Target, a glycosyl hydrolase family 38 C-terminal beta sandwich domain-containing protein from bacteria: MVPPKIFQTTRHDMGKLPEEVSFFSITPSNLVMSALKKAEDRDSYILRVYNPTDGPIRGNVHVYSEIRKAYVINLNEERQKEIAVDGGHNVHFDVGSNKIETLELIF

Starting design, a 91-residue minibinder: SKKEERLNYYLGEIKKYRKRAFGLMMRFIRKGENVEKEFEKLLKGFEKLAENYKEEFKDDKSEKVEIIKEIFKDNIENFKFLLKFIKEKTQ

Here is the predicted structure of the unmutated complex.
């Protein structure tokens, strides 16, 4: 479930927000995410999602900022496969029981 | 098991802290509220939670314990960045 009002235009103009403050949400709620952070060697951002449950989960990440491209990467930040961006703001992924999935997002 | 119940407790607390942090950021961004002191308190509480986790599982080198330790580290970095952002924009 994605909250319908993650970001809105505010009465106070805060300027352009850094991607690290871009609100994003993970569904289903069983999944546990790390914060979005800048990649070491590329102009892109990394999101880590942990599945603490006993079964595989198909997850979705929703991000307020428009996503140009998304990848699954390994722990060494090596791209494993490109994944589709649904409607510019959603990325669907699979994560196995007691596993982490690491996503790279390009904005 | 008791270990799994304790791990699930900490995962739940991480989620609660993230929800609180989001709420503070929305009050800051959407309403212009000065949330700096509340966010500092949140970060300190989360760091204490992380310390408690580290002590409780200090002798456990299993993969799941290490994963959750990394989740704590990542969230502390994010919260520190958000607090820095709040301080810069509150001036």
């Amino acid at each position: 479930m994605v909250p319908p009002k993650i970001f809105q235009t505010t009465r106070h103009d805060m300027g352009k927000l850094p991607e690290e403050v871009s609100f994003f949400s993970i569904t289903p709620s069983n999944l546990v995410m790390s914060a979005l952070k800048k990649a070491e060697d590329r102009d892109s951002y990394i999101l880590r999602v942990y599945n603490p449950t006993d079964g595989p989960i198909r997850g979705n990440v929703h991000v307020y900022s428009e996503i140009r491209k998304a990848y699954v990467i390994n722990l060494n930040e090596e791209r494993q496969k490109e994944i589709a961006v649904d409607g510019g703001h959603n990325v669907h992924f699979d994560v196995g029981s007691n596993k982490i999935e690491t996503l790279e997002l390009i904005f | 098991s008791k270990k799994e119940e304790r791990l699930n407790y900490y995962l739940g607390e991480i989620k609660k802290y993230r929800k609180r942090a989001f709420g503070l950021m929305m009050r800051f961004i959407r309403k212009g509220e000065n949330v700096e002191k509340e966010f500092e308190k949140l970060l300190k509480g989360f760091e204490k939670l992380a310390e408690n986790y580290k002590e409780e599982f200090k002798d456990d080198k299993s993969e799941k314990v290490e994963i959750i330790k990394e989740i704590f580290k990542d969230n502390i970095e994010n919260f520190k960045f958000l607090l820095k952002f709040i301080k810069e924009k509150t001036q």

The site combined target strands bearing Val32 to Leu36, Arg48 and Tyr50, loops bearing Ser29, Asn30 and Pro52, and helical turns bearing Leu17, Pro18 and Val21. The binder met it with its first and third helices. Every structure and outcome here was computed, and nothing was measured in the lab.

Each mutant carried two binder substitutions and was compared with the incumbent, the best design so far.

## Arg30Leu and Lys31Leu

On the first helix, Arg30 grazed target Arg11, while Lys31 had no steady partner. The mutant was predicted to engage the target less tightly than the incumbent, the starting design. Its placement was uncertain, and such sparse original contacts offered no explanation.

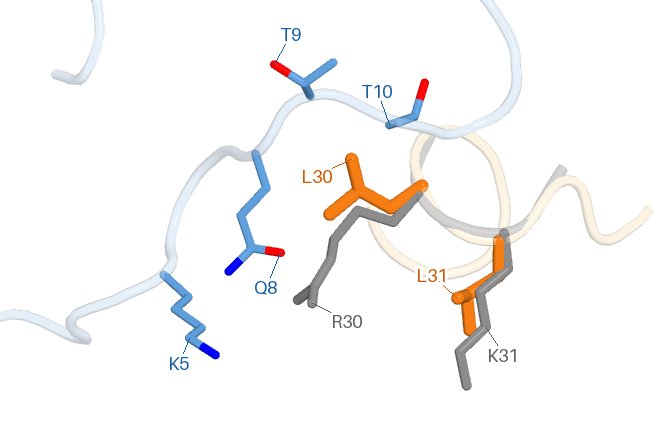
Arg30Leu and Lys31Leu overlaid on the earlier pose near target Lys5, Gln8 and Thr10, with old side chains gray, new ones orange and target residues blue. Throughout, dashed lines are the polar contacts of just the one model drawn; the discussion ignores those that don't recur across predictions.

## Arg30His and Phe85Ile

Alongside the peripheral Arg30, this pair changed Phe85, which rested on target Pro18 and Val21 from the third helix. It yielded a less firm predicted grip, with no reliable pose. Isoleucine may have covered that patch poorly in this arrangement, though His30 could also have been responsible.

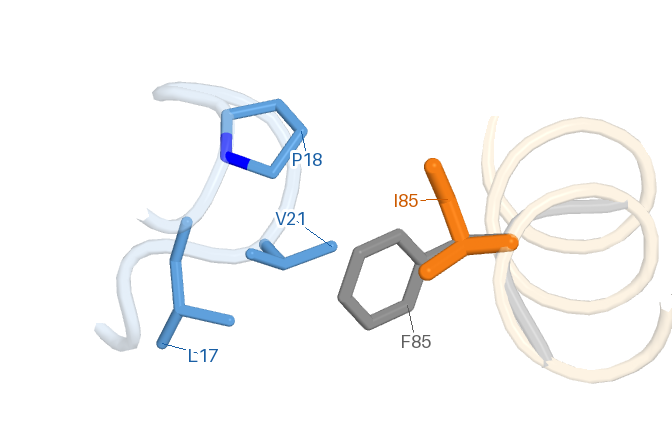
Phe85Ile overlaid on the earlier pose, with target Leu17, Pro18 and Val21.

## Lys15Arg and Phe85His

Lys15, on the first helix, hydrogen-bonded to the backbone of target Ser29 and Asn30 and lay against Val32. Binder Phe85 covered target Pro18 and Val21. The prediction flagged this mutant as probably looser, without settling on a pose. Arginine keeps the charge, but its broad tip may have fitted the loop badly.

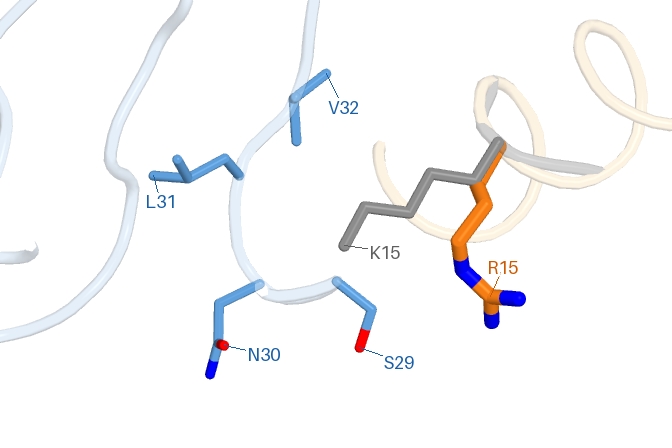
Lys15Arg overlaid on the earlier pose, beside target Ser29, Asn30 and Val32.

## Arg30Leu and Asn78Arg

Arg30 sat at the fringe, and Asn78, on the third helix, touched target Ala35. Predicted affinity fell, and no dependable complex emerged. A long, charged arginine may have been hard to accommodate against the strand.

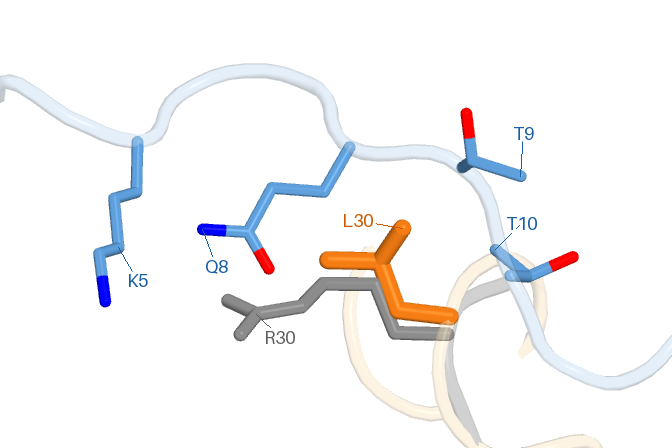
Arg30Leu overlaid on the earlier pose, near target Lys5, Gln8 and Thr10.

## Lys31His and Ile71Met

Lys31 lacked a regular contact, whereas Ile71, on the third helix, nestled against target Val32 and Tyr50. Carrying both substitutions, the binder was expected to attach less firmly. Its position was unresolved, but flexible methionine might have filled that spot less snugly than branched isoleucine.

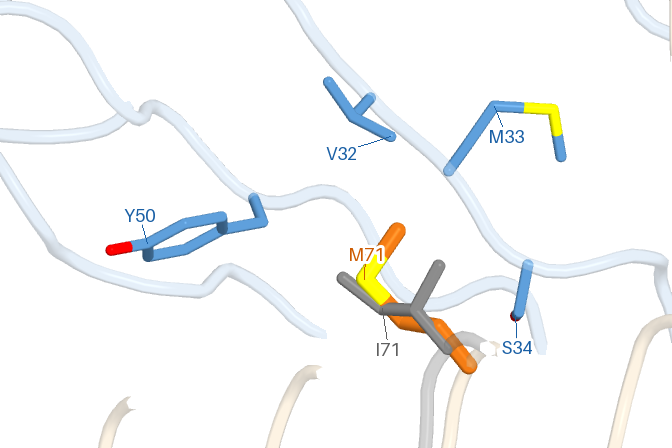
Ile71Met with target Val32, Ser34 and Tyr50.

## Lys64Leu and Phe81Leu

On the third helix, Lys64 leaned on target Tyr50 and hydrogen-bonded to the Pro52 backbone, while Phe81 touched target Pro18 and Glu20. The mutant was modelled as engaging less tightly, in a doubtful pose. Leucine's side chain cannot donate a hydrogen bond, a plausible cost at position 64.

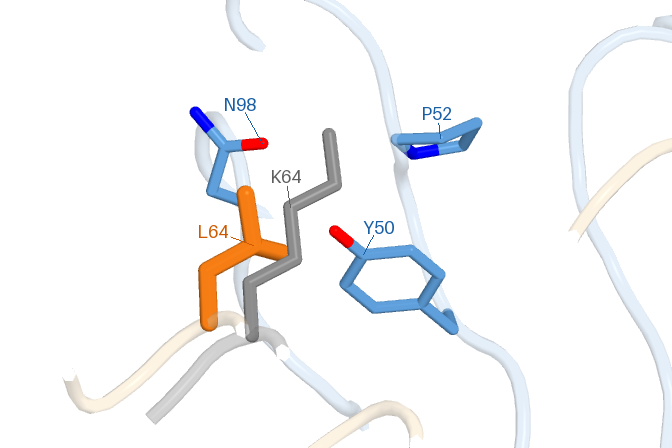
Lys64Leu with target Tyr50, Pro52 and Asn98.

## Leu11Trp and Asp74Gln

Leu11, on the first helix, fitted against target Val32, Tyr50 and Pro52. Asp74, on the third, touched target Ser34 and formed a salt bridge with Arg48. The pair gave a weaker predicted grip and no trustworthy pose. Tryptophan may have crowded its site, and neutral glutamine could not preserve the charge pairing.

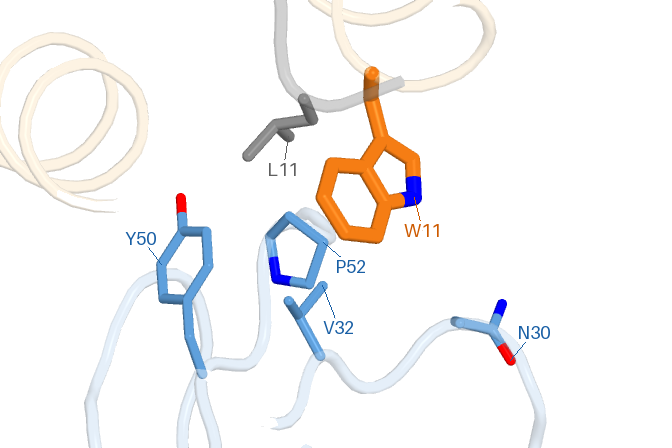
Leu11Trp with target Val32, Tyr50 and Pro52.

## Lys15Arg and Asn78Phe

Lys15 bonded to the target's Ser29–Asn30 loop, and Asn78 met target Ala35. This mutant was flagged as probably looser, and could not be placed with confidence. Arg15 had now appeared in two such mutants, casting suspicion on it, although the bulky Phe78 could also have interfered.

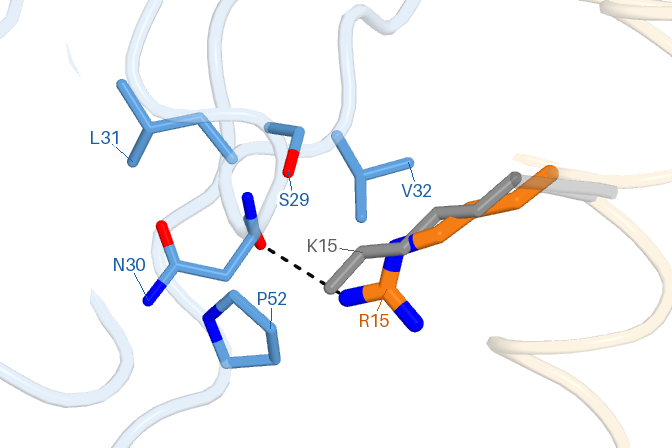
Lys15Arg with target Ser29, Asn30, Val32 and Pro52.

## Leu82Ala and Lys89Gly

Toward the end of the third helix, Leu82 contacted target Val21 and Lys89 reached target Met14. Computed affinity dropped, leaving the pose uncertain. Both substitutions removed packing surface, and glycine may also have frayed the helix.

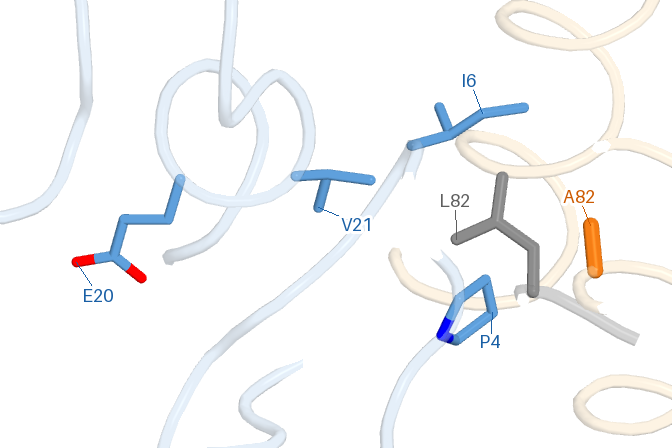
Leu82Ala with target Ile6, Glu20 and Val21.

## Arg30Lys and Phe81Glu

Arg30 only brushed target Arg11, and Phe81 lay on target Pro18 and Glu20. With this pair, the binder was expected to attach about as firmly as the incumbent, which stayed in place.

In a shifted pose, Lys30 hydrogen-bonded to the backbone of target Met14 and Lys16, while Glu81 hardly reached target Lys5. Binder Met25 and Leu82 picked up target Phe7, but Leu82 left target Val21 and Phe85 left target Pro18. Gains and losses apparently balanced.

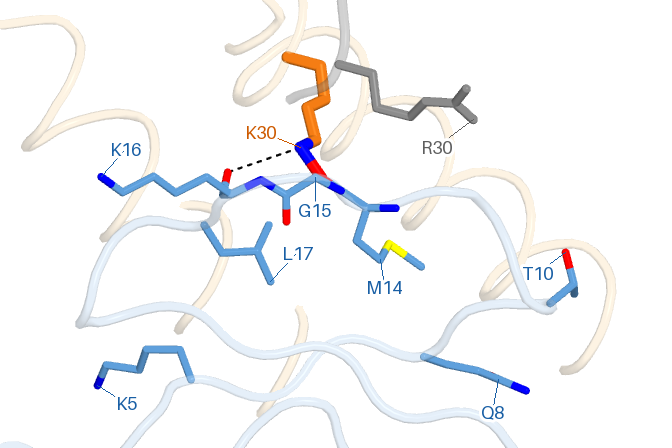
Arg30Lys with target Met14, Gly15, Lys16 and Leu17.

## Arg30Tyr and Ile68Thr

Both old contacts were faint: Arg30 with target Arg11, and third-helix Ile68 with target Tyr50. The mutant was predicted to engage less tightly and had no convincing pose. Those marginal contacts did not explain the result.

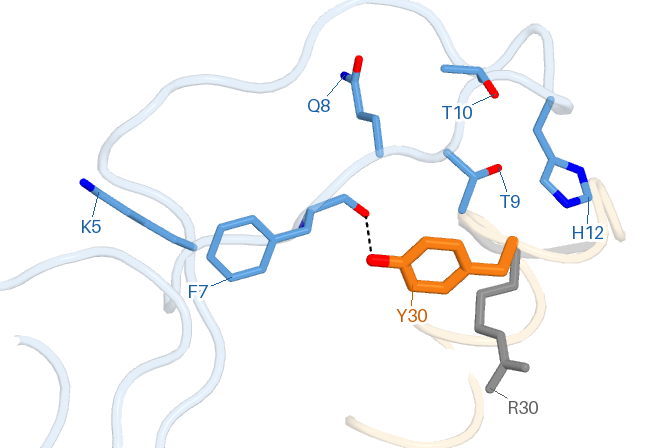
Arg30Tyr with target Phe7, Gln8, Thr10 and His12.

## Lys64Phe and Asp74Glu

Lys64 bonded to the backbone of target Pro52, and Asp74 paired with target Arg48. The substitutions yielded a looser modelled grip, with the placement again unclear. Phenylalanine removed a hydrogen-bond donor, while glutamate kept the charge but perhaps held it too far out.

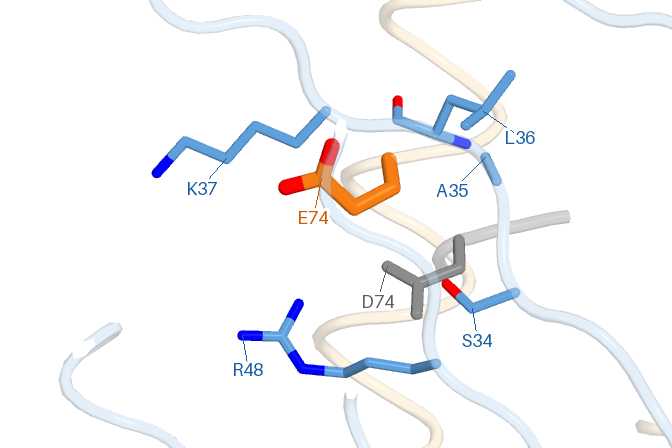
Asp74Glu with target Ser34, Lys37 and Arg48.

## Arg18Gln and Lys37Glu

Arg18, on the first helix, skimmed target Met33 and Ala35. Lys37, on the second, had no lasting target contact. The prediction flagged this mutant as probably far tighter, and it became the incumbent.

Gln18 lay against target Met33 and hydrogen-bonded to its backbone, while Glu37 remained out of contact. The pose shifted: binder Asp74 gained target Ala35 and Leu82 gained target Phe7, while Phe22, Ile71 and Asn78 lost their packing against target Phe23, Val32 and Ala35, respectively. A compact amide plausibly suited the strand's backbone better than arginine, though Gln18 was never tested without Glu37.

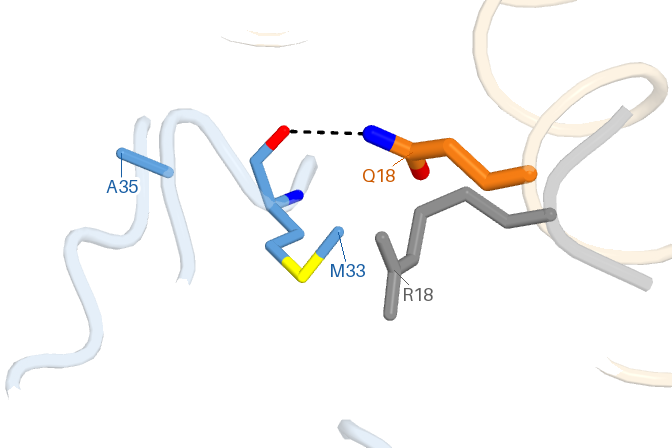
Arg18Gln with target Met33 and Ala35.

## Ile67Gln and Glu88Leu

On the third helix, Ile67 sat against target Tyr50 and Ile100, and Glu88 had no steady partner. Predicted affinity fell sharply, and the pose became unreliable. Putting a polar amide on that hydrophobic patch was the likelier cause.

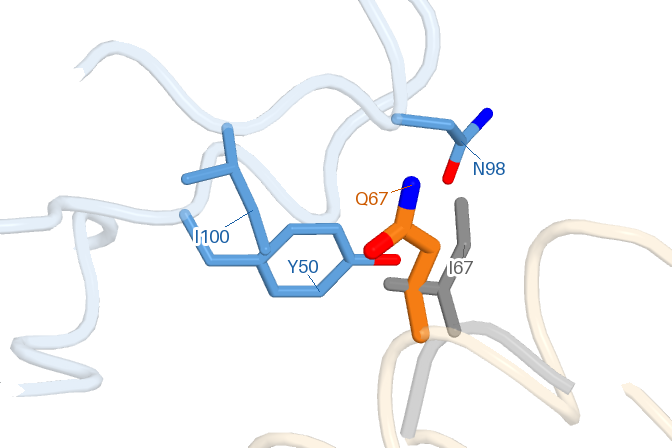
Ile67Gln with target Tyr50, Asn98 and Ile100.

## Met26Lys and Arg30Leu

In the incumbent's first helix, Met26 touched target Val21, Ser22 and Phe23, and Arg30 now rested on target Leu17. Carrying these substitutions, the binder was expected to attach more firmly, and both were kept.

Lys26 hydrogen-bonded to the backbone of target Glu19 and Val21 and lay along those residues and Phe23. Leu30 met target Met14 and Leu17. Lysine seemingly preserved packing while adding polar bonds. Leu30 had appeared in two losing mutants, so its value may have depended on the new pose or its partner substitution.

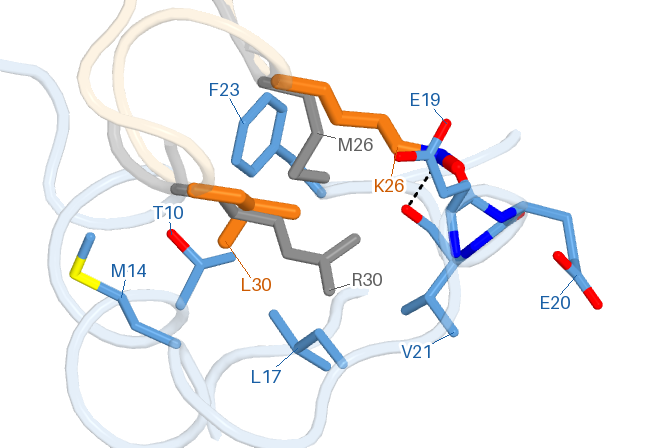
Met26Lys and Arg30Leu with target Met14, Leu17, Glu19, Val21 and Phe23.

## Ile67Val and Ile71Lys

Ile67 contacted target Tyr50 and Ile100, and Ile71 contacted target Ser34 and Tyr50. The mutant was predicted to engage far less tightly, with no credible pose. Shortening one side chain and charging the other probably undermined the packing around target Tyr50.

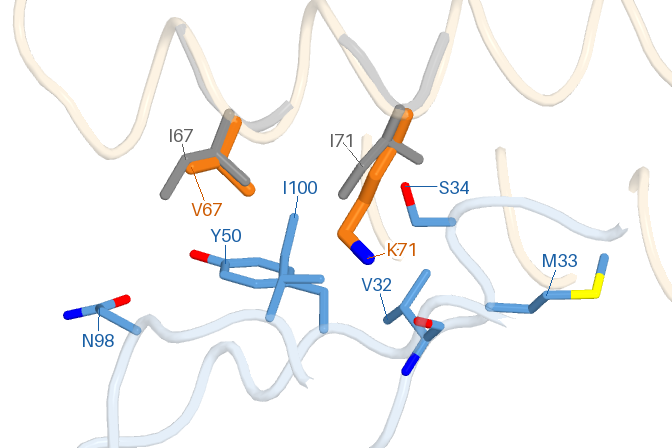
Ile67Val and Ile71Lys overlaid on the earlier pose, with target Ser34, Tyr50 and Ile100.

## Lys26Arg and Phe85Tyr

Lys26 bonded to the backbone of target Glu19 and Val21, and Phe85 now lay on target Pro3. The pair yielded about the same predicted grip, so the incumbent stood.

Arg26 bonded instead to the backbone of target Leu17 and touched Glu19, Ser22 and Phe23. Tyr85 spread across target Met1, Pro3 and Pro4, while binder Leu30 lost target Leu17. These conservative changes seemed to trade comparable contacts.

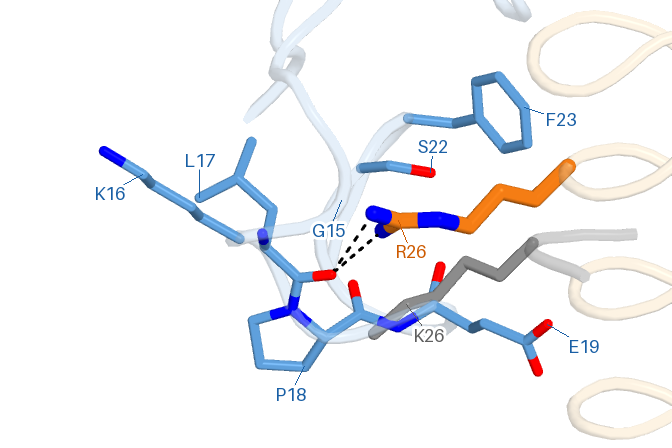
Lys26Arg with target Leu17, Glu19, Ser22 and Phe23.

## Asn78Leu and Phe85Pro

Asn78 made only glancing contact with target Ser34, Ala35 and Leu36, and Phe85 rested on target Pro3. This mutant was flagged as probably tighter and became the incumbent.

Leu78 settled against target Leu36, while Pro85 just brushed target Pro18. As the pose moved, binder Phe22, Ile29 and Leu30 gained target Ser22, Pro18 and Phe23, respectively. Binder Phe22 lost target Phe7, and Lys26 lost target Glu19. Leucine may have offered a hydrophobic fit that arginine and phenylalanine had not, but proline could also have helped by reshaping the helix end.

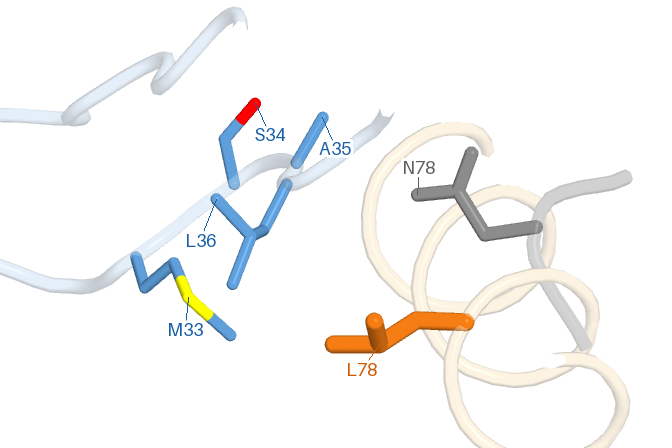
Asn78Leu with target Ser34, Ala35 and Leu36.

## What this target wants

The best design overall: SKKEERLNYYLGEIKKYQKRAFGLMKRFILKGENVEEEFEKLLKGFEKLAENYKEEFKDDKSEKVEIIKEIFKDNIELFKFLLKPIKEKTQ

It carried Arg18Gln, Met26Lys, Arg30Leu, Lys37Glu, Asn78Leu and Phe85Pro. It was predicted to bind far more tightly than the starting design, with a confidently modelled interface.

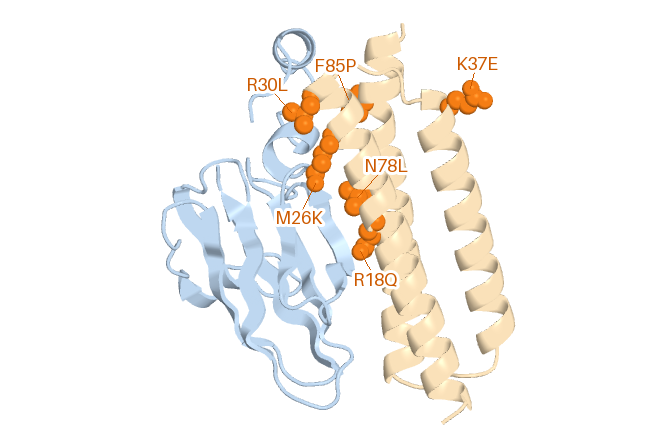
The final complex, with the target pale blue, the binder pale orange and side chains that differ from the start as orange spheres.

The predictions favored aliphatic side chains around target Tyr50, supplied by binder Leu11, Ile67 and Ile71. They also favored polar groups that reached the target's backbone: binder Lys15, Gln18, Lys64 and Asn75 bonded to target Ser29, Met33, Pro52 and Ser34, respectively. Binder Phe22 and Leu78 provided hydrophobic cover for target Leu36, while Lys26, Ile29 and Leu30 gathered around target Phe23. Binder position 85 did not need a ring as large as phenylalanine's in the final pose.

With every substitution tested in a pair, the warnings remain tentative. The predictions argued against polar or smaller residues at binder position 67, methionine or lysine at 71, tryptophan at 11, arginine at 15, hydrophobic replacements for Lys64, longer replacements for Asp74, and arginine or phenylalanine at 78.